# Reading a nanobody interface with a DUF736 protein, mutant by mutant

The starting design was a 117-residue nanobody modeled against a DUF736 domain-containing protein from Sphingopyxis.

Target sequence: MAAIGIVSGTIDKGFVGQIRTLSIRAAIEIRANRSKSADVQPDYRIWSDDVEIGAGWIRFSETSGKRYVSLNFAAPEFGPRRIYANLGRAAGQDRDDVFAILWNPVD

Starting nanobody: EVQLVESGGGLVQPGRSLTLSCAASGFTDPIVLIGWYRQAPGKQRELVAAIVVGLIFYADSVKGRFTISRDNAKNSIYLQMNSLRPEDTALYYCAAKILRDLSDKYWGQGTQVTVSS

Structure prediction before any mutation:
């Protein structure tokens, strides 16, 4: 899995960070969706400035039972397909509030 | 408790340079974003340059012309603005987000930059 960004925050409060690919550099906020009223609604909405570029969900690993954050990005800069990612361990980081955005290539 | 104070704005001719300063005080929690926003007349406030989760970010419109730097000993950040253009005219704000409260930003009062012949 390739890292396409880095964020800081917590599952309860959301995250702030940036996307850093070869072609995309964007400061982002992964904002908790306080108006969520149904399971189909996302737990987070992802913003760059005033532009919504994606959404996120809190998932549970069936194997470990631990929570993780799943993201998708859907904006013209990412092409015609959604880009899926998870927040995971940031390489070289000891801080528990820092996460890598790990690209999950799916078809 | 957190205070951000900008300085260094002014009136300059196109092609010239300015350095903005932001003195920060009262930070007791980790900073996840600190940097510069600007607001031109009749436009929305936009992020110009920042240090975001320890990495530098620049807006495309200023990349290659503006440089952000940080002096931890003085608790200050700077914006070196080179090759200034009339479209850089704006009120420039220092802003920060801390880990404890990601929903709000701390803002300075702003410093005016006017690029005009």
């Amino acid at each position: 899995m390739a890292a396409i960004g880095i964020v800081s925050g917590t599952i309860d409060k959301g995250f702030v960070g940036q996307i850093r690919t070869l072609s995309i550099r964007a400061a982002i906020e992964i904002r908790a969706n306080r108006s969520k009223s149904a399971d189909v609604q996302p737990d987070y909405r992802i913003w760059s400035d005033d532009v919504e570029i994606g959404a996120g969900w809190i998932r549970f690993s069936e194997t470990s039972g631990k929570r993780y954050v799943s993201l998708n990005f859907a904006a013209p800069e990412f092409g015609p397909r959604r880009i899926y990612a998870n927040l995971g361990r940031a390489a070289g980081q000891d801080r528990d509030d820092v996460f890598a955005i790990l690209w999950n290539p799916v078809d | 408790e957190v205070q951000l104070v900008e300085s260094g704005g002014g009136l300059v001719q196109p092609g010239r340079s300015l350095t903005l300063s932001c003195a920060a005080s009262g930070f007791t929690d980790p900073i996840v974003l600190i940097g510069w926003y600007r607001q031109a007349p009749g436009k929305q406030r936009e992020l110009v340059a920042a240090i975001v989760v320890g990495l530098i970010f620049y807006a495309d419109s200023v990349k290659g012309r503006f440089t952000i730097s940080r002096d931890n000993a003085k608790n200050s950040i700077y914006l070196q603005m080179n090759s200034l253009r009339p479209e850089d005219t704006a009120l420039y704000y220092c802003a920060a987000k801390i880990l404890r409260d990601l929903s709000d930003k701390y803002w300075g009062q702003g410093t005016q930059v006017t690029v005009s012949s």

All structures and effects on binding described here are computed estimates that no experiment has checked. Residues are numbered sequentially along each chain, not by an antibody scheme, and belong to the nanobody unless assigned to the target.

The nanobody sat mainly on the target's strands. In CDR2, V52 lay against target G17, V53 against target I6, V7, S8 and V98, and F57 against target A26 and A27. Backbone hydrogen bonds tied V52 and L55 to target Q18, and I56 to target R20. V32 and L33 of CDR1 joined K97 and L102 of CDR3 around target V16, while L99, R100 and K105 made further contacts.

Each mutant was compared with the parent sequence, meaning the best design up to that point.

## The hydrophobic contacts of CDR2 and CDR3

I56L+L102F was predicted to be very damaging. In the parent sequence, I56 made its backbone bond to target R20 and L102 rested on target F15 and V16, but the mutant could not be placed reliably. Both mutations preserved hydrophobicity, so shape may have mattered, though neither could be blamed alone.

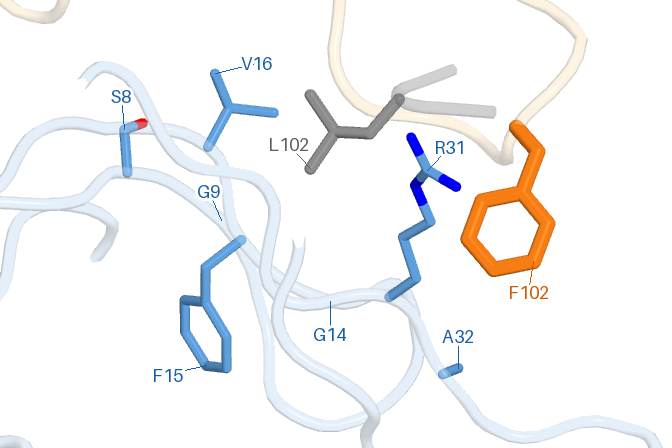
L102F is laid onto the parent's pose near target F15 and V16, with the old side chain gray, the new one orange and target residues blue. Dashes in these pictures mark polar contacts in a single prediction; only those that persist from model to model count as bonds in the text.

For F57Y+L99Y, the predicted effect was strongly negative. F57 had covered target A26 and A27, and L99 had lain against target G9 and D97. The mutations added a hydroxyl at one site and a bulky ring at the other, but no dependable binding pose emerged to show which mattered.

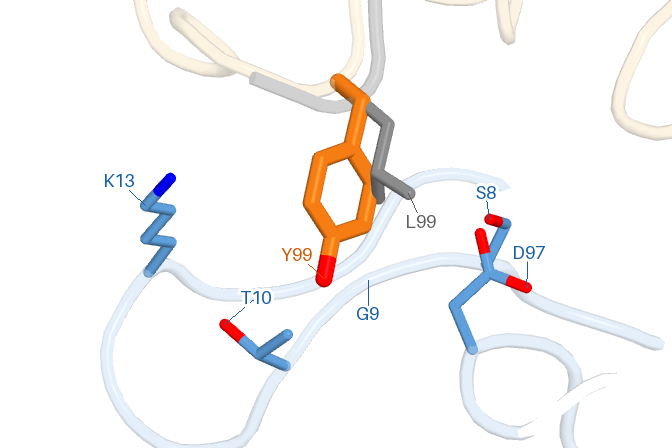
L99Y is shown with target S8, G9, T10, K13 and D97.

The CDR2 mutant V52I was predicted to bind far better. Isoleucine kept valine's contact with target G17 and the backbone bond to target Q18, and also reached target A27. Glycine and alanine leave room on a strand's surface, which the extra carbon plausibly filled. This mutant became the parent sequence.

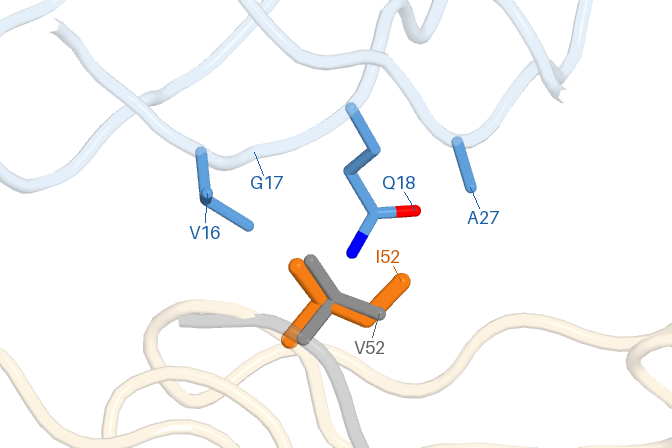
V52I is shown beside target V16, G17, Q18 and A27.

I52H+K97Y, spanning CDR2 and CDR3, was predicted to be very harmful. H52 lost target A27 and the bond to target Q18, instead touching target I6 and V7 and hydrogen-bonding to target S8. Y97 stayed on target V16, but replaced the salt bridge that K97 made to target E29 in this parent with packing and a hydrogen bond. V32 and V53 also lost contacts, suggesting that the new hydrogen bonds came at the expense of the surrounding fit.

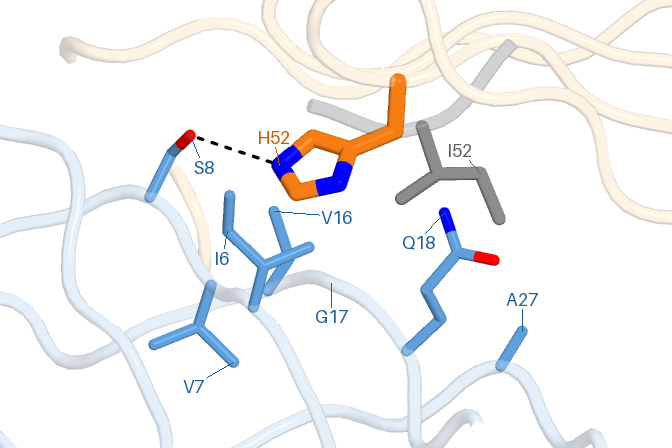
I52H is shown among target I6, V7, S8, G17, Q18 and A27.

## The charged side chains of CDR3

K105R was predicted to be harmless, with no clear gain. K105 only grazed target E29 in the parent sequence, whereas arginine formed a salt bridge with it. Since K97 already paired with that glutamate, a second positive partner may have had little to add. The mutation was not kept.

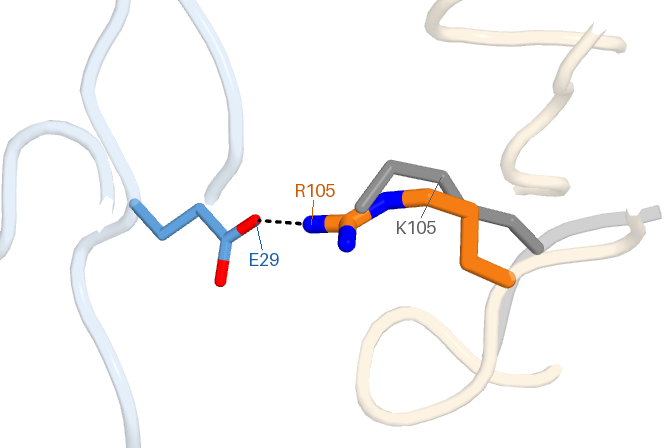
K105R is shown with target E29.

The predicted effect of R100S+K105R was neutral. R105 again bridged to target E29, and serine preserved the backbone hydrogen bond from position 100 to target K13. A main-chain bond can survive a very different side chain, so the long arginine appeared dispensable. The parent sequence stayed unchanged.

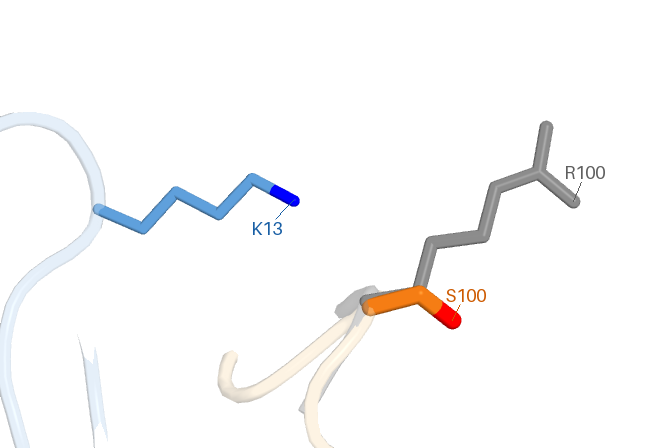
R100S is shown with target K13.

## CDR2 and the edges of the interface

With V53I in CDR2, the nanobody was predicted to bind worse. Isoleucine touched target I6, V7, S8 and V98 just as valine had, but neighboring I52 lost its backbone bond to target Q18. The same added carbon that helped at position 52 may have overfilled this site and nudged the loop away.

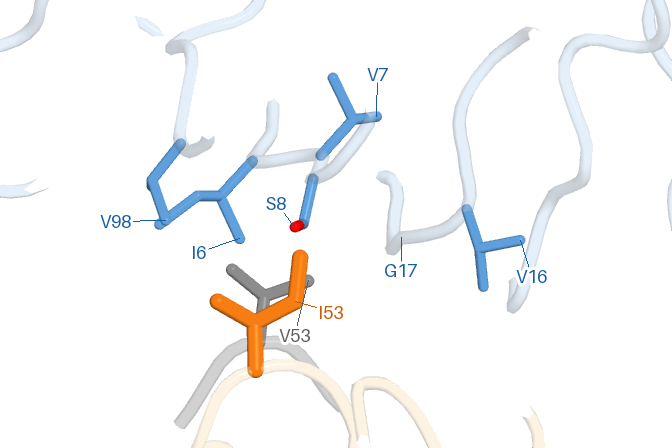
V53I is shown against target I6, V7, S8 and V98.

In CDR1, P30E was predicted to be tolerated. Proline had only brushed target R95, and glutamate made no lasting contact despite carrying the opposite charge to that arginine. The contacts of V32 with target V16 and F57 with target A27 also disappeared, at no evident cost. With nothing gained, P30 was retained.

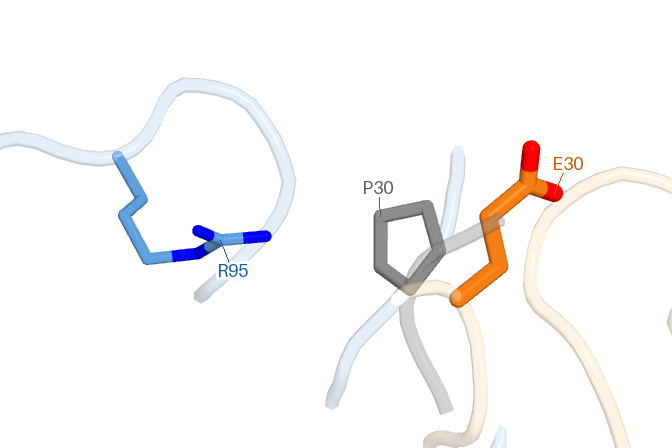
P30E is shown near target R95.

I56P+D104R, in CDR2 and CDR3, was predicted to be advantageous. The contacts did not explain why: P56 kept the backbone bond to target R20, and position 104 had no stable target contact before or after. Proline might have stiffened CDR2 in a suitable shape, or the charge reversal might have acted indirectly, but neither mutation was tested alone. Both were carried into the new parent sequence, alongside V52I.

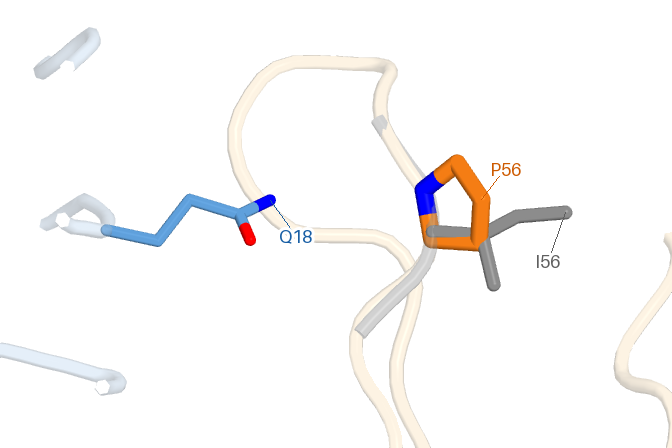
I56P is shown near target Q18.

## The surfaces around target A27 and K13

The double CDR2 mutant I52H+F57L was predicted to bind far worse. I52 had lain on target G17 and A27, and F57 along target R25, A26 and A27, but the mutant had no trustworthy pose. Both mutants containing H52 thus fared badly, hinting that a polar ring suited this spot poorly, although each carried a second mutation.

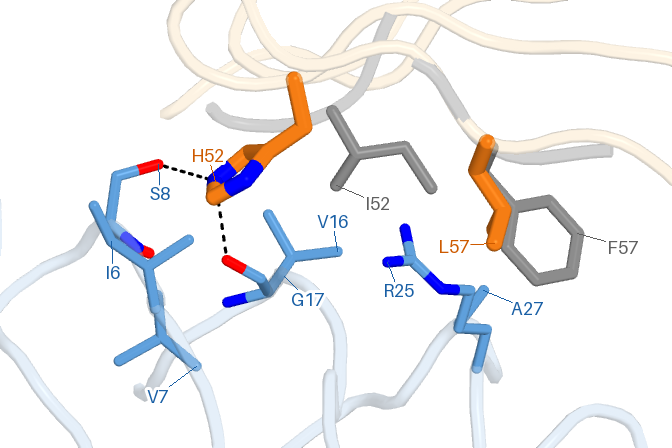
I52H+F57L is shown with target residues including S8, G17, R25 and A27.

T28V+F57Y, in CDR1 and CDR2, had a neutral predicted effect. Position 28 made no persistent target contact with either side chain, while Y57 kept only target A26 from phenylalanine's contacts. This tolerance cast suspicion on L99Y in the earlier F57Y+L99Y mutant, though the parent sequence had since changed. Neither mutation was adopted.

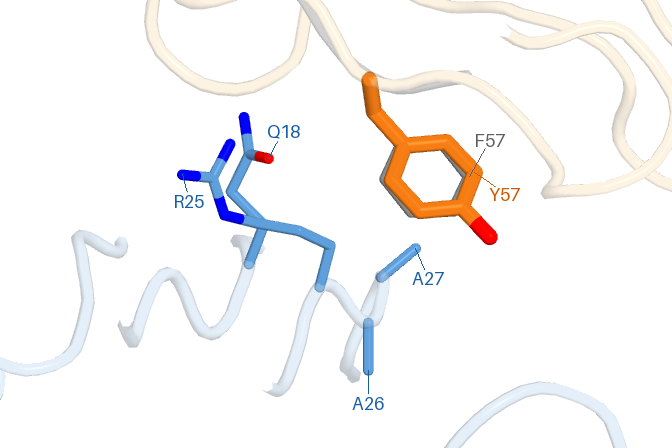
F57Y is shown beside target Q18, R25, A26 and A27.

On its own, F57L was predicted to be harmless. Leucine covered target R25, A26 and A27 as phenylalanine had, so an aromatic ring seemed unnecessary. The result also pointed to histidine as the likely problem in I52H+F57L, showing how a single mutant can help interpret a pair. Leucine offered no advantage, and F57 stayed.

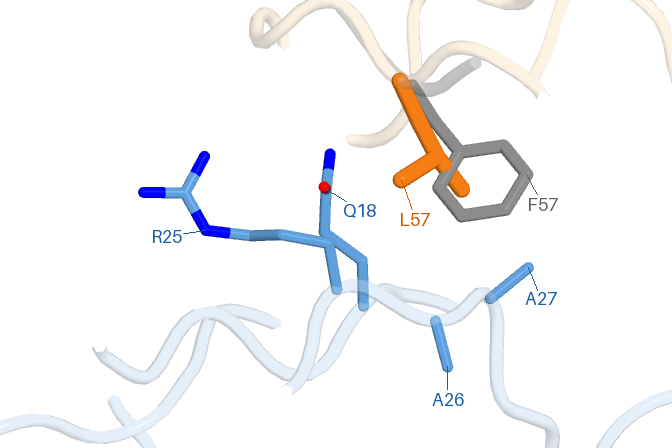
F57L is shown beside target Q18, R25, A26 and A27.

R100D, a charge reversal in CDR3, was predicted to be tolerated. The backbone bond to target K13 gave way to a glancing contact, and aspartate formed no salt bridge with that lysine. Together with the serine mutant, this suggested that position 100 contributed little. The parent sequence kept its arginine.

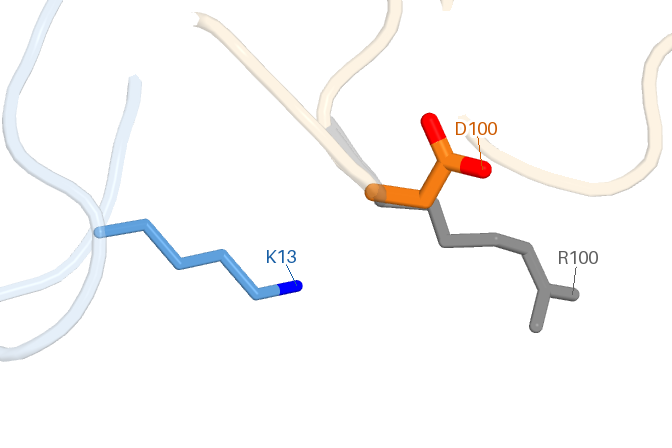
R100D is shown with target K13.

Back in CDR2, the predicted effect of F57T was strongly negative. Where phenylalanine had spread across target R25, A26 and A27, threonine merely skimmed target Q18 and R25. Given that leucine and tyrosine were accepted, the site seemed to need a sizable nonpolar surface, which the short, polar threonine could not supply.

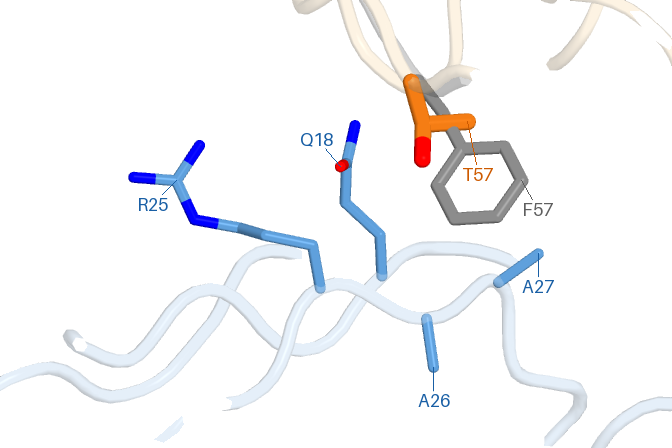
F57T is shown beside target Q18, R25, A26 and A27.

I52P was predicted to be severely damaging. Isoleucine had provided packing against target G17 and A27 as well as the backbone bond to target Q18, and the mutant's placement was too uncertain to interpret. Proline has less reach, restricts the main chain and lacks an amide hydrogen, any of which could have mattered. Its acceptance at position 56 did not extend to this part of CDR2.

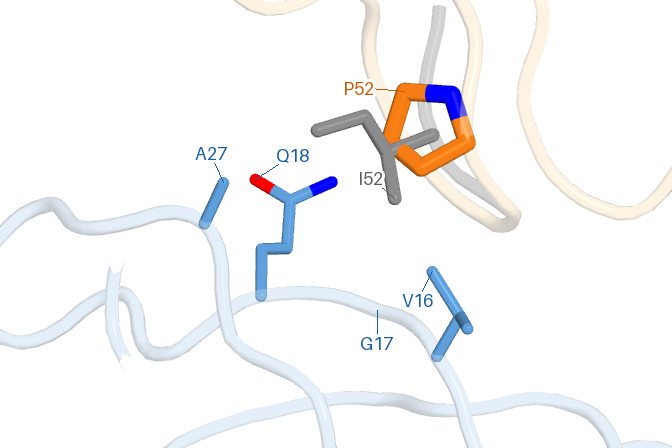
I52P is shown with target V16, G17, Q18 and A27.

## The patch around target S8, G9 and V16

V32Y+V53W, in CDR1 and CDR2, was predicted to bind much worse. V32 had fitted against target S8 and V16, and V53 against target I6, V7, S8 and V98. The mutant found no convincing pose. Crowding by the large rings would agree with the V53I result, but their separate effects remained unknown.

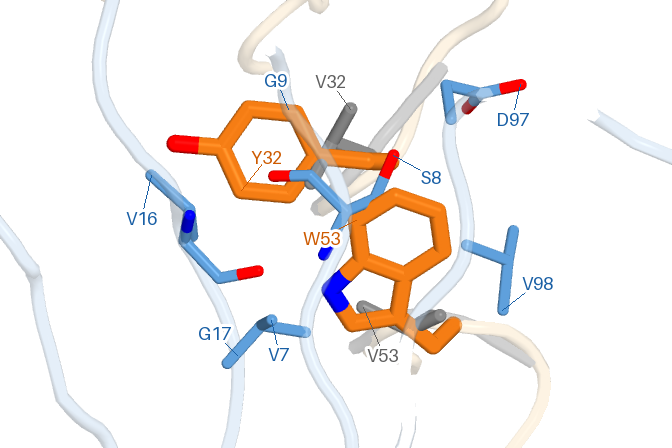
V32Y+V53W is laid onto the parent's pose near target V7, S8, V16 and V98.

In CDR3, L99I had a neutral predicted effect. Isoleucine met target G9 and D97 just as leucine had, suggesting that this site accepted either branching pattern in an aliphatic side chain of that size. L99 remained in the parent sequence.

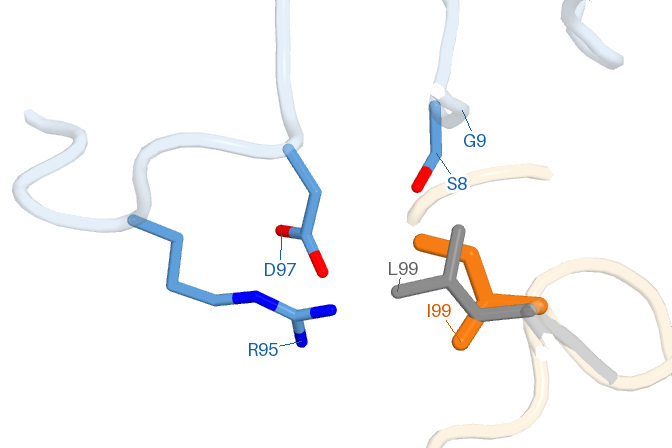
L99I is shown with target S8, G9, R95 and D97.

The CDR3 pair L99W+L102G was predicted to be highly harmful. W99 lay on target T10 instead of target G9 and D97, while glycine, having no side chain, gave up the hold of L102 on target F15 and V16. Displaced packing, lost packing or both could have accounted for the decline.

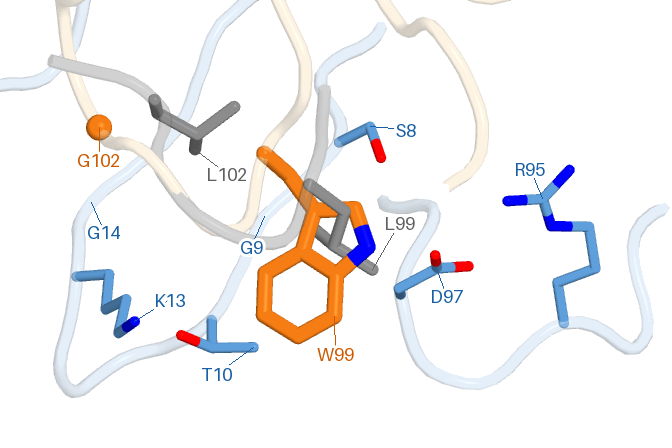
L99W+L102G is shown with target residues including G9, T10, G14 and D97.

## The interface as a whole

The best design carried V52I+I56P+D104R. It had a confidently modeled interface and was predicted to bind far better than the starting nanobody.

Final sequence: EVQLVESGGGLVQPGRSLTLSCAASGFTDPIVLIGWYRQAPGKQRELVAAIIVGLPFYADSVKGRFTISRDNAKNSIYLQMNSLRPEDTALYYCAAKILRDLSRKYWGQGTQVTVSS

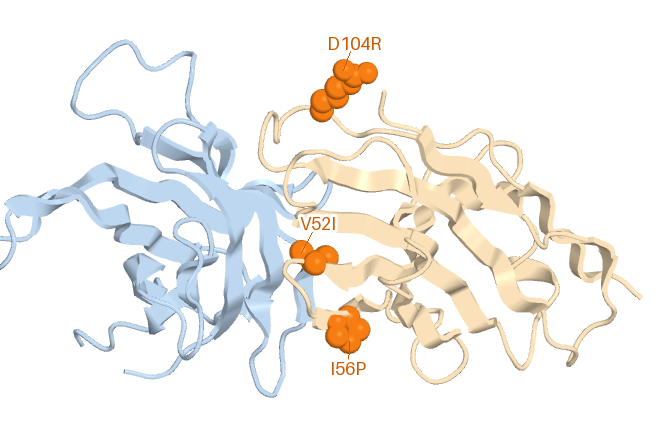
The final complex is shown with the target pale blue, the nanobody pale orange and the side chains of V52I+I56P+D104R as orange spheres.

The predictions favored a binder whose CDR2 lay closely against the target's strands, with backbone bonds from positions 52, 55 and 56 to target Q18 and R20. They preferred isoleucine at 52, the smaller valine at 53 and a substantial hydrophobic side chain, such as phenylalanine or leucine, at 57. P56 and R104 were supported only as a pair.

Around that core, the favored design kept V32 and L102 on target V16 and paired K97 with target E29, although none of these three was varied alone. Leucine or isoleucine suited position 99, while the changes at 28, 30, 100 and 105 made little difference. The predictions argued against proline or histidine at 52, extra bulk at 53 and a small polar residue at 57. On the less direct evidence of paired mutations, they also discouraged large rings at 32, 97 and 99, and either phenylalanine or glycine at 102.